The target is a type II toxin-antitoxin system PemK/MazF family toxin from Pedobacter.

Target sequence: MPAYKRGDVLLVYFPFSDDPNQSKLRPAVLLEDSIDDHIVVKCTKTDVSKYGPCIKVNKGSSEYEDMGLWEPTYISITETAELKKHDIHSYLGECPESLIDKIDELCEKHKKGN

Starting antibody Fv, numbered sequentially along each chain: VH: EVQLVESGGGLIQPGGSLRLSCAASGLTSGRYLMSWVRQAPGKGLEWVSVIDSFDETYYADSVKGRFTISRDNSKNTLYLQMNSLRAEDTAVYYCARPTYPGLSWGQGTLVTVSS VL: DIQMTQSPSSLSASVGDRVTITCQASQDIYDNLNWYQQKPGKAPKLLIYDIDDLDTGVPSRFSGSGSGTDFTFTISSLQPEDIATYYCQQYDDIRWTFGQGTRLEIK

Here is the predicted structure of the unmutated complex.
Amino acid sequence: MPAYKRGDVLLVYFPFSDDPNQSKLRPAVLLEDSIDDHIVVKCTKTDVSKYGPCIKVNKGSSEYEDMGLWEPTYISITETAELKKHDIHSYLGECPESLIDKIDELCEKHKKGN
Amino acid sequence: EVQLVESGGGLIQPGGSLRLSCAASGLTSGRYLMSWVRQAPGKGLEWVSVIDSFDETYYADSVKGRFTISRDNSKNTLYLQMNSLRAEDTAVYYCARPTYPGLSWGQGTLVTVSS
Amino acid sequence: DIQMTQSPSSLSASVGDRVTITCQASQDIYDNLNWYQQKPGKAPKLLIYDIDDLDTGVPSRFSGSGSGTDFTFTISSLQPEDIATYYCQQYDDIRWTFGQGTRLEIK
């Protein structure tokens, strides 16, 4: 059975930060894929730029069409989760490597600035 | 821009076979979930089949054993092979790509099963 | 498959009326329920996702509520342009099944 890979856009059971025993289906980008752990960042339709660093993906870009999400899409790099395989519901699409590189750059900047 | 275009519909007699195609332009990966949804004239939407990113296939009970979903990733094309057709299979067949939160739809292709 | 039972199958109402449509799932689907509007000759259009979140550009007269297995779609004040068929749809399973639809007419 083929594994998920880095840059996949997945529909996942994303745990609530204030109640990790509960979760809700949310789109997320897979950043790390190991045997037992999957590190994801949350995607949202809502403009969350006032709450933290995010990347907006606009209509008409190749990134938008391949991700299987709304327009526009915000990738919130501070909303992360560590998931097991059973927390992954389905595959929606994928990010191109250029978008993954932007995510990595923003994550590094955020770690250094905070 | 992603476009889904169905083709292959037409008039067929009961017991016949027909193969529908869905060309998916603007998608760069063959790993997308793809689905067929149908709508009989004056009736509701009925999920028919889905193929997942691992090429696992699932069918509605009403078509199981008669219909086969498949795809050709080199052509970025989804197929629905329909065998042993019945009058109740008469519908507009939509190709759909499951996205979040909803479906991305094609325009549909009409299949009429009538003597 | 998860069966979605929608009620009523058809409905006539006057402009300005409050319209209510219900949907029942055969098993707990949590909040993984969408509502679509379909006008004749067109593909379905998403109105509400995740029970009560309006899609971009959808008027505020549309709303949704419920949880688990029982869900409600409401138009607070019916407008002439709301003539359509309405469908609930679950996505708790990758077999994205629909209710049978509710045909809404204006008196």
């Amino acid at each position: 059975m083929p594994a998920y890979k880095r840059g996949d856009v997945l529909l996942v059971y994303f745990p609530f930060s204030d109640d990790p025993n509960q979760s809700k289906l949310r789109p997320a980008v897979l950043l790390e894929d190991s045997i037992d752990d999957h590190i994801v960042v949350k995607c949202t339709k809502t403009d969350v730029s006032k709450y933290g660093p995010c990347i907006k993906v606009n209509k008409g870009s190749s990134e938008y069409e391949d991700m299987g999400l709304w327009e526009p899409t915000y990738i919130s790099i501070t909303e992360t989760a560590e998931l097991k395989k059973h927390d992954i519901h389905s595959y929606l699409g994928e990010c191109p490597e250029s978008l993954i590189d932007k995510i990595d750059e923003l994550c590094e900047k955020h770690k250094k600035g905070n | 821009e992603v476009q889904l275009v169905e083709s292959g519909g037409g008039l067929i007699q009961p017991g016949g076979s027909l193969r529908l195609s869905c060309a998916a332009s603007g998608l760069t990966s063959g790993r997308y979930l793809m689905s067929w949804v149908r709508q009989a004239p004056g009736k509701g939407l009925e999920w028919v089949s889905v193929i997942d990113s691992f090429d696992e296939t699932y069918y509605a009970d009403s078509v199981k054993g008669r219909f086969t979903i498949s795809r050709d990733n080199s052509k970025n094309t989804l197929y629905l092979q329909m065998n042993s057709l019945r009058a109740e299979d008469t519908a507009v067949y939509y190709c759909a790509r499951p996205t979040y939160p909803g479906l991305s739809w094609g325009q549909g292709t009409l299949v009429t099963v009538s003597s | 498959d998860i069966q979605m039972t929608q009620s009523p199958s058809s409905l006539s109402a006057s402009v300005g009326d409050r319209v209510t449509i219900t949907c029942q799932a055969s098993q707990d689907i949590y909040d993984n329920l969408n509502w679509y509007q379909q006008k004749p000759g067109k593909a379905p259009k998403l109105l509400i996702y995740d029970i009560d979140d309006l899609d971009t550009g959808v008027p505020s007269r549309f709303s949704g509520s419920g949880s688990g297995t029982d869900f409600t779609f409401t138009i607070s004040s019916l407008q002439p342009e709301d003539i359509a068929t309405y469908y609930c749809q679950q996505y708790d399973d990758i077999r994205w099944t629909f209710g049978q639809g509710t045909r809404l007419e204006i008196k």

All structures and binding effects described here are computed, and none has been measured.

The first mutant combines heavy L33T, light Y49E and light I94S, and it ranks lower than the starting design, which remains the template. In the template, heavy L33 rests against target S90, light Y49 against target W70, and light I94 against target H89. Trading these greasy or aromatic side chains for smaller polar ones may remove useful packing, but the mutant cannot be placed reliably on the target, so its contacts offer no explanation.

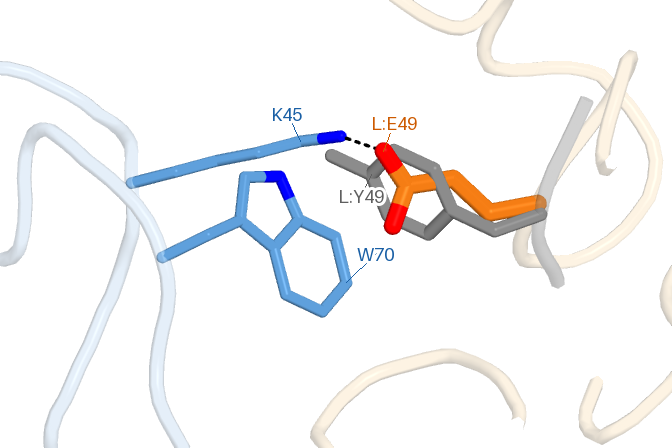
Light Y49E near target K45 and W70, with the old side chain in gray, the new one in orange and target residues in blue. Dashes in these pictures mark polar contacts in a single prediction; the description keeps to bonds found in a majority of the models.

Light Y49L with light Y91F is computed to be unfavorable. The leucine only grazes target K45, W70 and E71, where the tyrosine lay against W70. Light Y91 had packed against target L11 and L25 and made a backbone hydrogen bond to H89, whereas the phenylalanine merely brushes L25. Either loosened site could account for the drop.

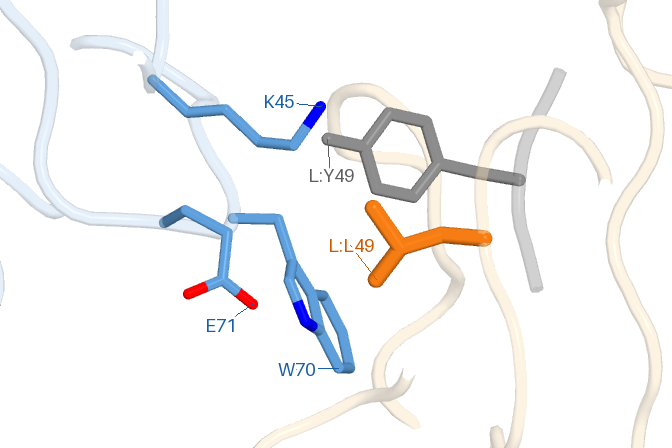
Light Y49L with target K45, W70 and E71.

Heavy S53P plus heavy Y100L also ranks lower. The leucine still meets target L11 and W70, but loses the tyrosine's contact with P27 and its backbone hydrogen bond with G68. The pose shifts: the proline reaches target Y4, while heavy R97 and T99 let go of target L92 and G68. Leucine may be too short to fill the aromatic ring's site, though the proline could also drive the shift.

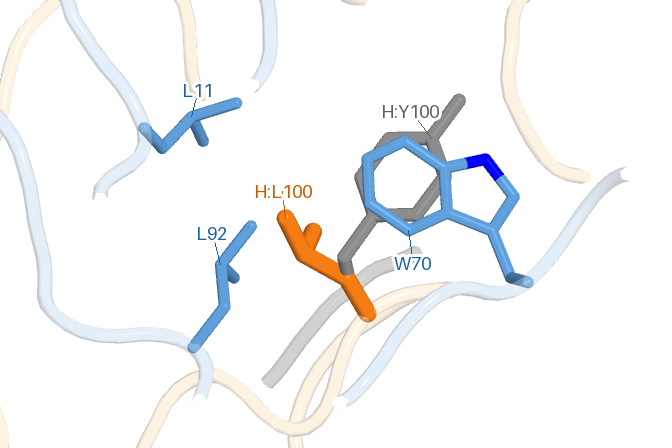
Heavy Y100L with target L11, W70 and L92, the old binder laid onto the new pose.

Pairing light Y49M with light D50L is computed to be unfavorable. Methionine preserves the contact with target W70. The aspartate's salt bridge to target R26 disappears, however, and its replacement only skims K24 and L25. The lost charge pair is the more visible cost, since leucine has little to offer a basic patch.

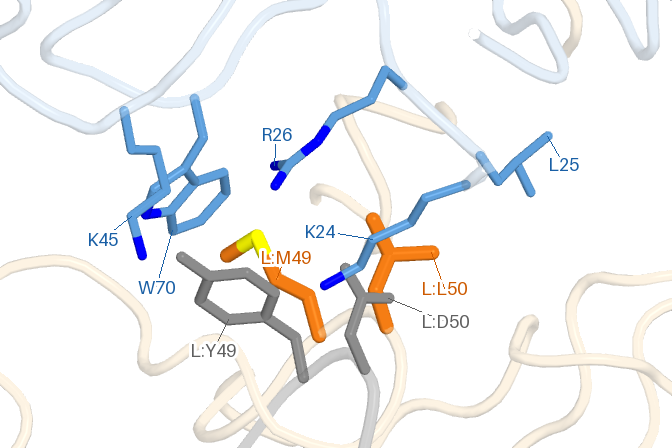
Light Y49M and D50L with target K24, L25, R26, K45 and W70.

The mutant carrying heavy R31N, heavy F54I and light Y49L ranks far lower, and its binding position is uncertain. In the template, heavy R31 forms a salt bridge with target D8 and lies along target Y91, heavy F54 covers target M1 and Y4, and light Y49 meets target W70. Asparagine has neither arginine's charge nor its reach, a plausible liability, but all three sites change together.

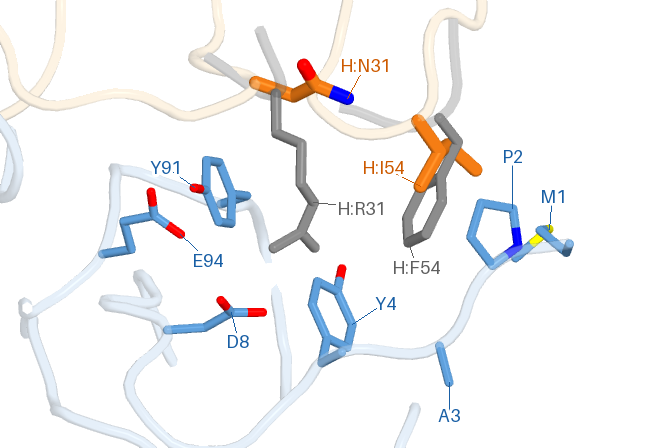
Heavy F54I and R31N laid onto the template's pose, near target M1, Y4, D8 and Y91.

Heavy R31L, heavy Y32D and light N32T together are computed to be strongly unfavorable, again without a dependable pose. The mutations remove the charge that pairs with target D8, put an acid where heavy Y32 brushed target Y91, L92 and G93, and shorten the side chain that met target L25. Both mutants lacking heavy R31 fall steeply, which suggests that its salt bridge matters, although neither isolates it.

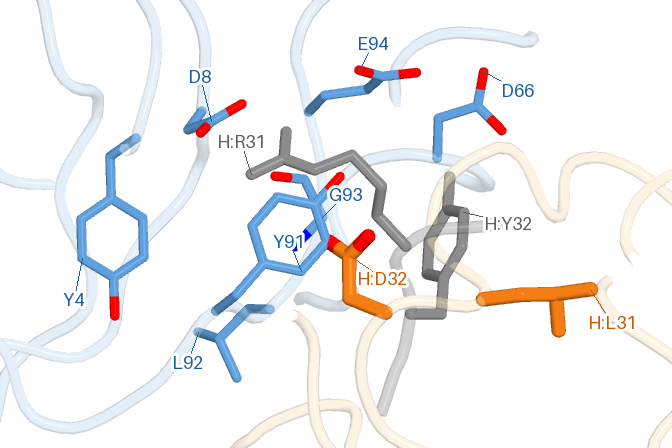
Heavy R31L and Y32D laid onto the template's pose, near target D8, Y91, L92 and G93.

With heavy L27N and heavy S53A, the ranking is about level, and the template is kept. Heavy position 27 makes no persistent contact in either form. The alanine settles against target Y4, where the serine had grazed target Y91. Heavy R31 gains packing around target A3, K5 and D8, but contacts with M1, G68 and L92 are lost elsewhere, so gains and losses may cancel.

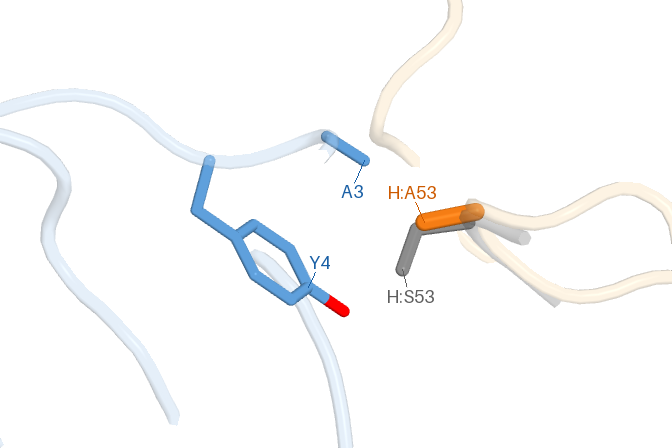
Heavy S53A with target A3 and Y4, the old binder laid onto the new pose.

Heavy P98N with heavy P101R ranks lower. The asparagine is as marginal against target L92 as the proline was, while the arginine keeps target W70 and adds L69. Heavy F54 slips off target M1, but the contacts do not clearly explain the result. Removing both prolines may leave CDR-H3 less firmly shaped.

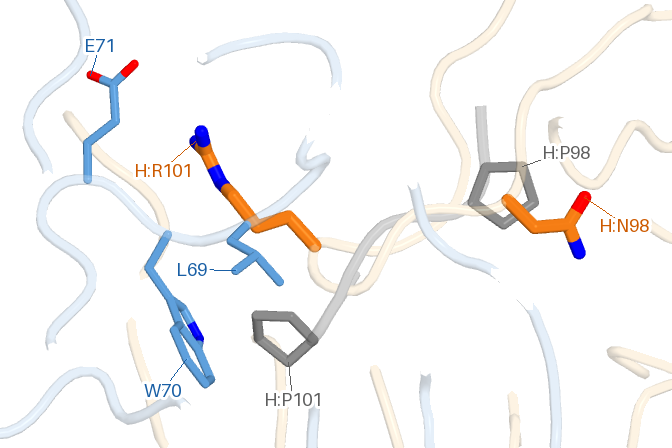
Heavy P101R and P98N with target L69, W70 and E71.

The combination of heavy L33T, heavy F54D and light I94L ranks higher and becomes the template. Where heavy L33 leaned on target S90, the threonine hydrogen bonds to the backbone of target Y91, a suitable use for a short hydroxyl side chain beside a strand. Heavy R31 gains a hydrogen bond to the backbone of target A3, and heavy Y32 closes onto target L92. Meanwhile, the aspartate gives up the packing on target M1 and Y4, and light L94 sits only loosely by target H89 and S90. The new hydrogen bonds may explain the gain, but heavy L33T was also in the first mutant, so it does not guarantee one.

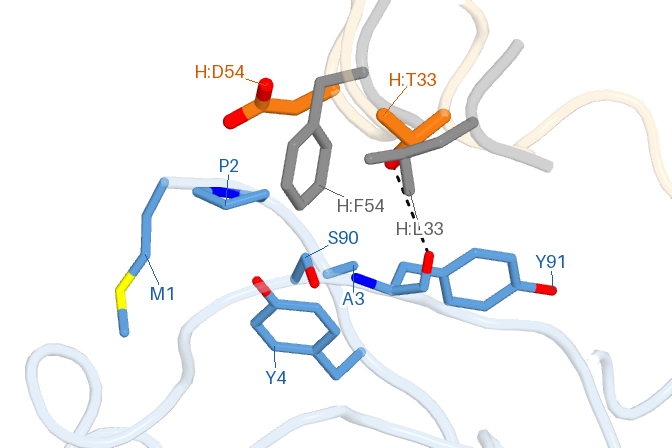
Heavy F54D and L33T with target M1, Y4, S90 and Y91.

On this template, heavy L27I, light D50S and light Y91N rank far lower. The asparagine keeps the backbone hydrogen bond to target H89 but abandons L11 and L25, and neighboring light D92 loses its own bond to H89. The serine cannot replace the salt bridge to target R26, and the isoleucine drops faint contacts with target E65 and D66. Uncovering hydrophobic residues while losing a charge pair is a likely cause.

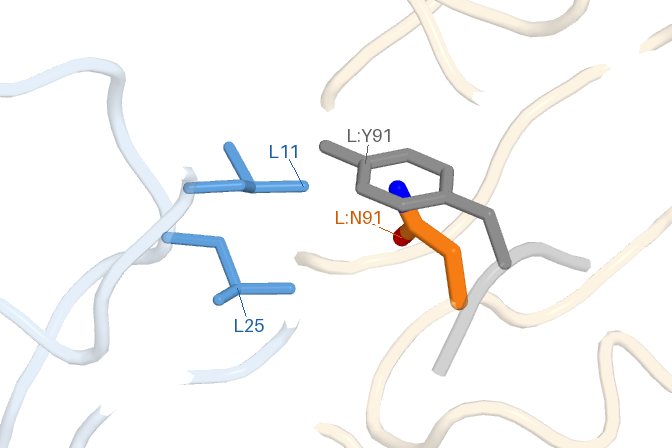
Light Y91N with target L11 and L25.

Heavy T28L with light N32H is computed to be unfavorable. The leucine spreads over target D66, E94 and P96 but cannot make the threonine's hydrogen bond to D66. The histidine adds target Y13 to the existing L25 contact, and heavy S29 gains hydrogen bonds to target E94. However, the bond from heavy T33 to target Y91 and the salt bridge from light D50 to target R26 both vanish. The added bulk appears not to repay the displaced polar contacts.

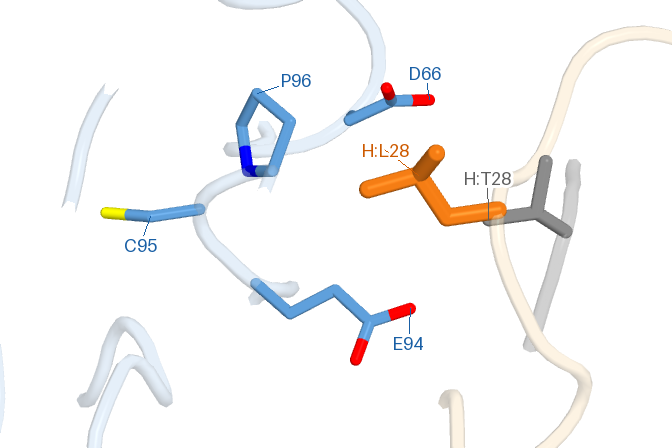
Heavy T28L with target D66, E94, C95 and P96.

Heavy Y32Q together with heavy P98M is computed to be favorable, and this mutant is the new template. The methionine lies against target S90 and L92, where the proline scarcely reached L92. The glutamine only lightly touches target D66 and Y91 through G93, giving up the tyrosine's packing and its hydrogen bond to the D66 backbone. Heavy S29 now bonds to D66 and meets target E94, and heavy Y100 gains target L92, though heavy R97 loses its bond there. The smaller glutamine may make room for the long, nonpolar methionine, but their effects are not separated.

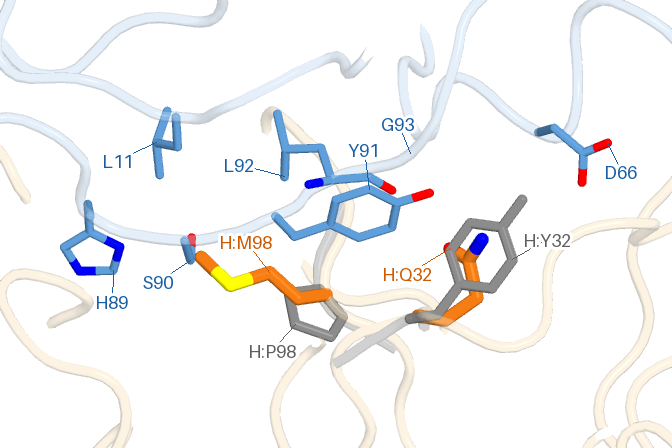
Heavy Y32Q and P98M with target D66, S90, Y91, L92 and G93.

Heavy S53A, light Y91F and light D92N are computed to be roughly neutral and are not carried forward. Alanine meets target Y91 as the serine did. Phenylalanine retains target L25 and the backbone bond to H89 but loses L11, while asparagine loses its position's backbone bond and just brushes target Y13 and H89. Hydrogen bonds from heavy S29 to target D66 and heavy S104 to target W70 also lapse, with no evident penalty.

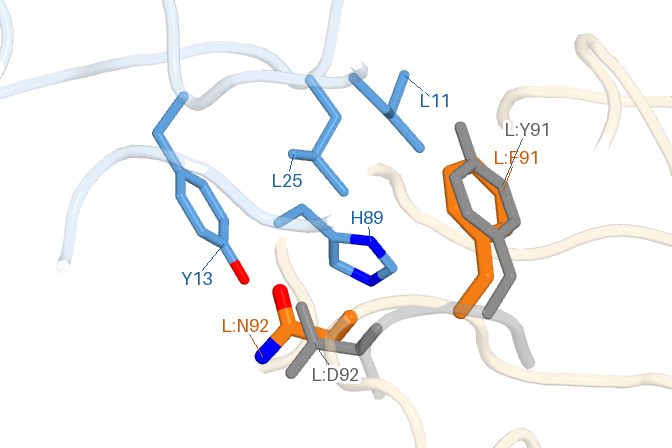
Light Y91F and D92N with target L11, Y13, L25 and H89.

Light Y91F and light D92N alone also rank about level with the template, so heavy S53A seems to matter little. The phenylalanine contacts target L25 and H89 and keeps its backbone bond, the asparagine again sits loosely, and heavy T33 loses its bond to target Y91. The tyrosine hydroxyl looks dispensable on this template, which casts some suspicion on light Y49L in the second mutant.

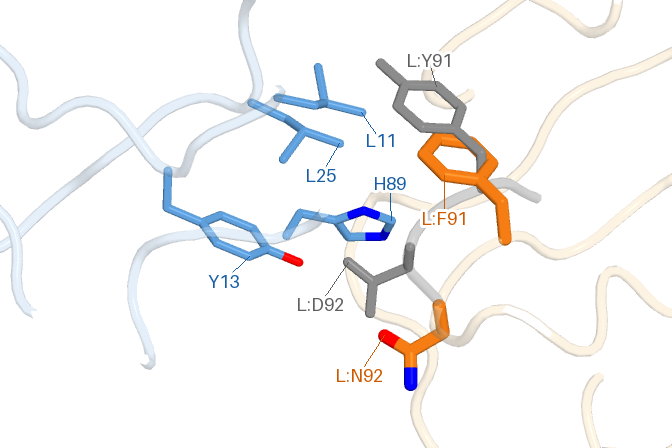
Light Y91F and D92N, without the heavy mutation, beside target L11, Y13, L25 and H89.

The mutant with heavy L27D and light D53E ranks lower. The longer glutamate reaches a new salt bridge with target K45, and heavy R97 regains its bond to the target L92 backbone. The aspartate, however, brings negative charge toward target E65 and D66, which the leucine had grazed. Heavy T28 loses its hydrogen bonds to D66, and heavy V2 leaves target E65. Since asparagine was tolerated at heavy position 27 on the starting template, repulsion is a plausible cause.

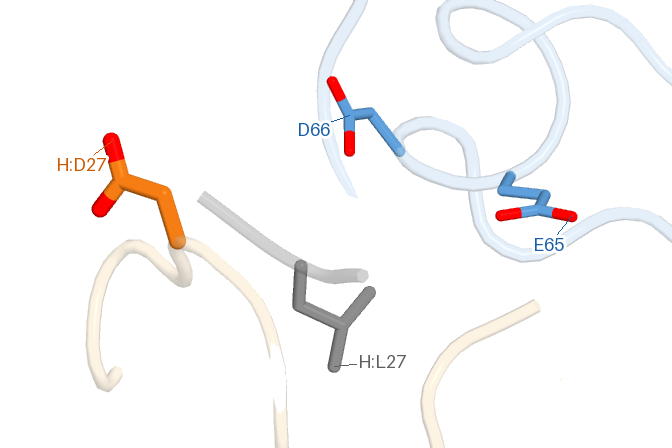
Heavy L27D with target E65 and D66.

The best design overall is the template carrying heavy Y32Q, L33T, F54D and P98M and light I94L. It ranks far higher than the start, and its interface is predicted with moderate confidence.

Final sequence: VH: EVQLVESGGGLIQPGGSLRLSCAASGLTSGRQTMSWVRQAPGKGLEWVSVIDSDDETYYADSVKGRFTISRDNSKNTLYLQMNSLRAEDTAVYYCARMTYPGLSWGQGTLVTVSS VL: DIQMTQSPSSLSASVGDRVTITCQASQDIYDNLNWYQQKPGKAPKLLIYDIDDLDTGVPSRFSGSGSGTDFTFTISSLQPEDIATYYCQQYDDLRWTFGQGTRLEIK

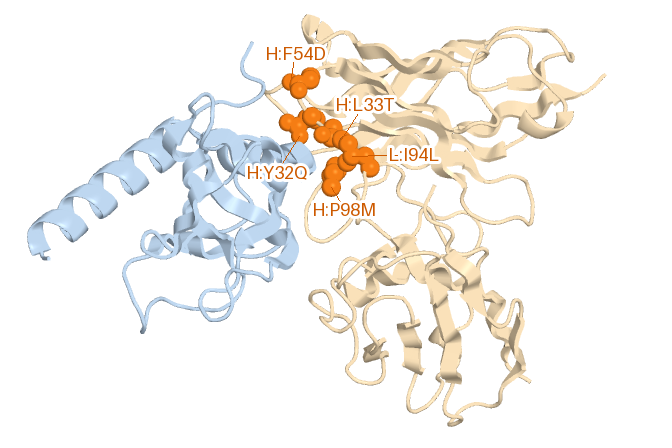
The final complex, with the target in pale blue, the binder in pale orange and side chains that differ from the start as orange spheres.

The predictions favor a binder that covers the target's hydrophobic surface with large side chains: an aromatic at heavy 100 against L11, P27 and L92, methionine at heavy 98 against S90 and L92, and tyrosine or phenylalanine at light 91 against L25. Heavy T99 and P101 flank target W70. Every mutant replacing light Y49, which ends up hydrogen bonded to target K45, ranks lower.

Around this core, the predictions favor arginine at heavy 31 for target D8, short hydroxyl side chains at heavy 28 and 33 for target D66 and the Y91 backbone, and aspartate at light 50 near target K24 and R26. Heavy 53 tolerates alanine, and heavy 54 need not be aromatic. The changes to avoid appear to be shrinking the central aromatics, removing those charged partners, adding bulk that displaces hydrogen bonds, and placing an acid beside target E65 and D66. Each preference is inferred from mutations made in combination.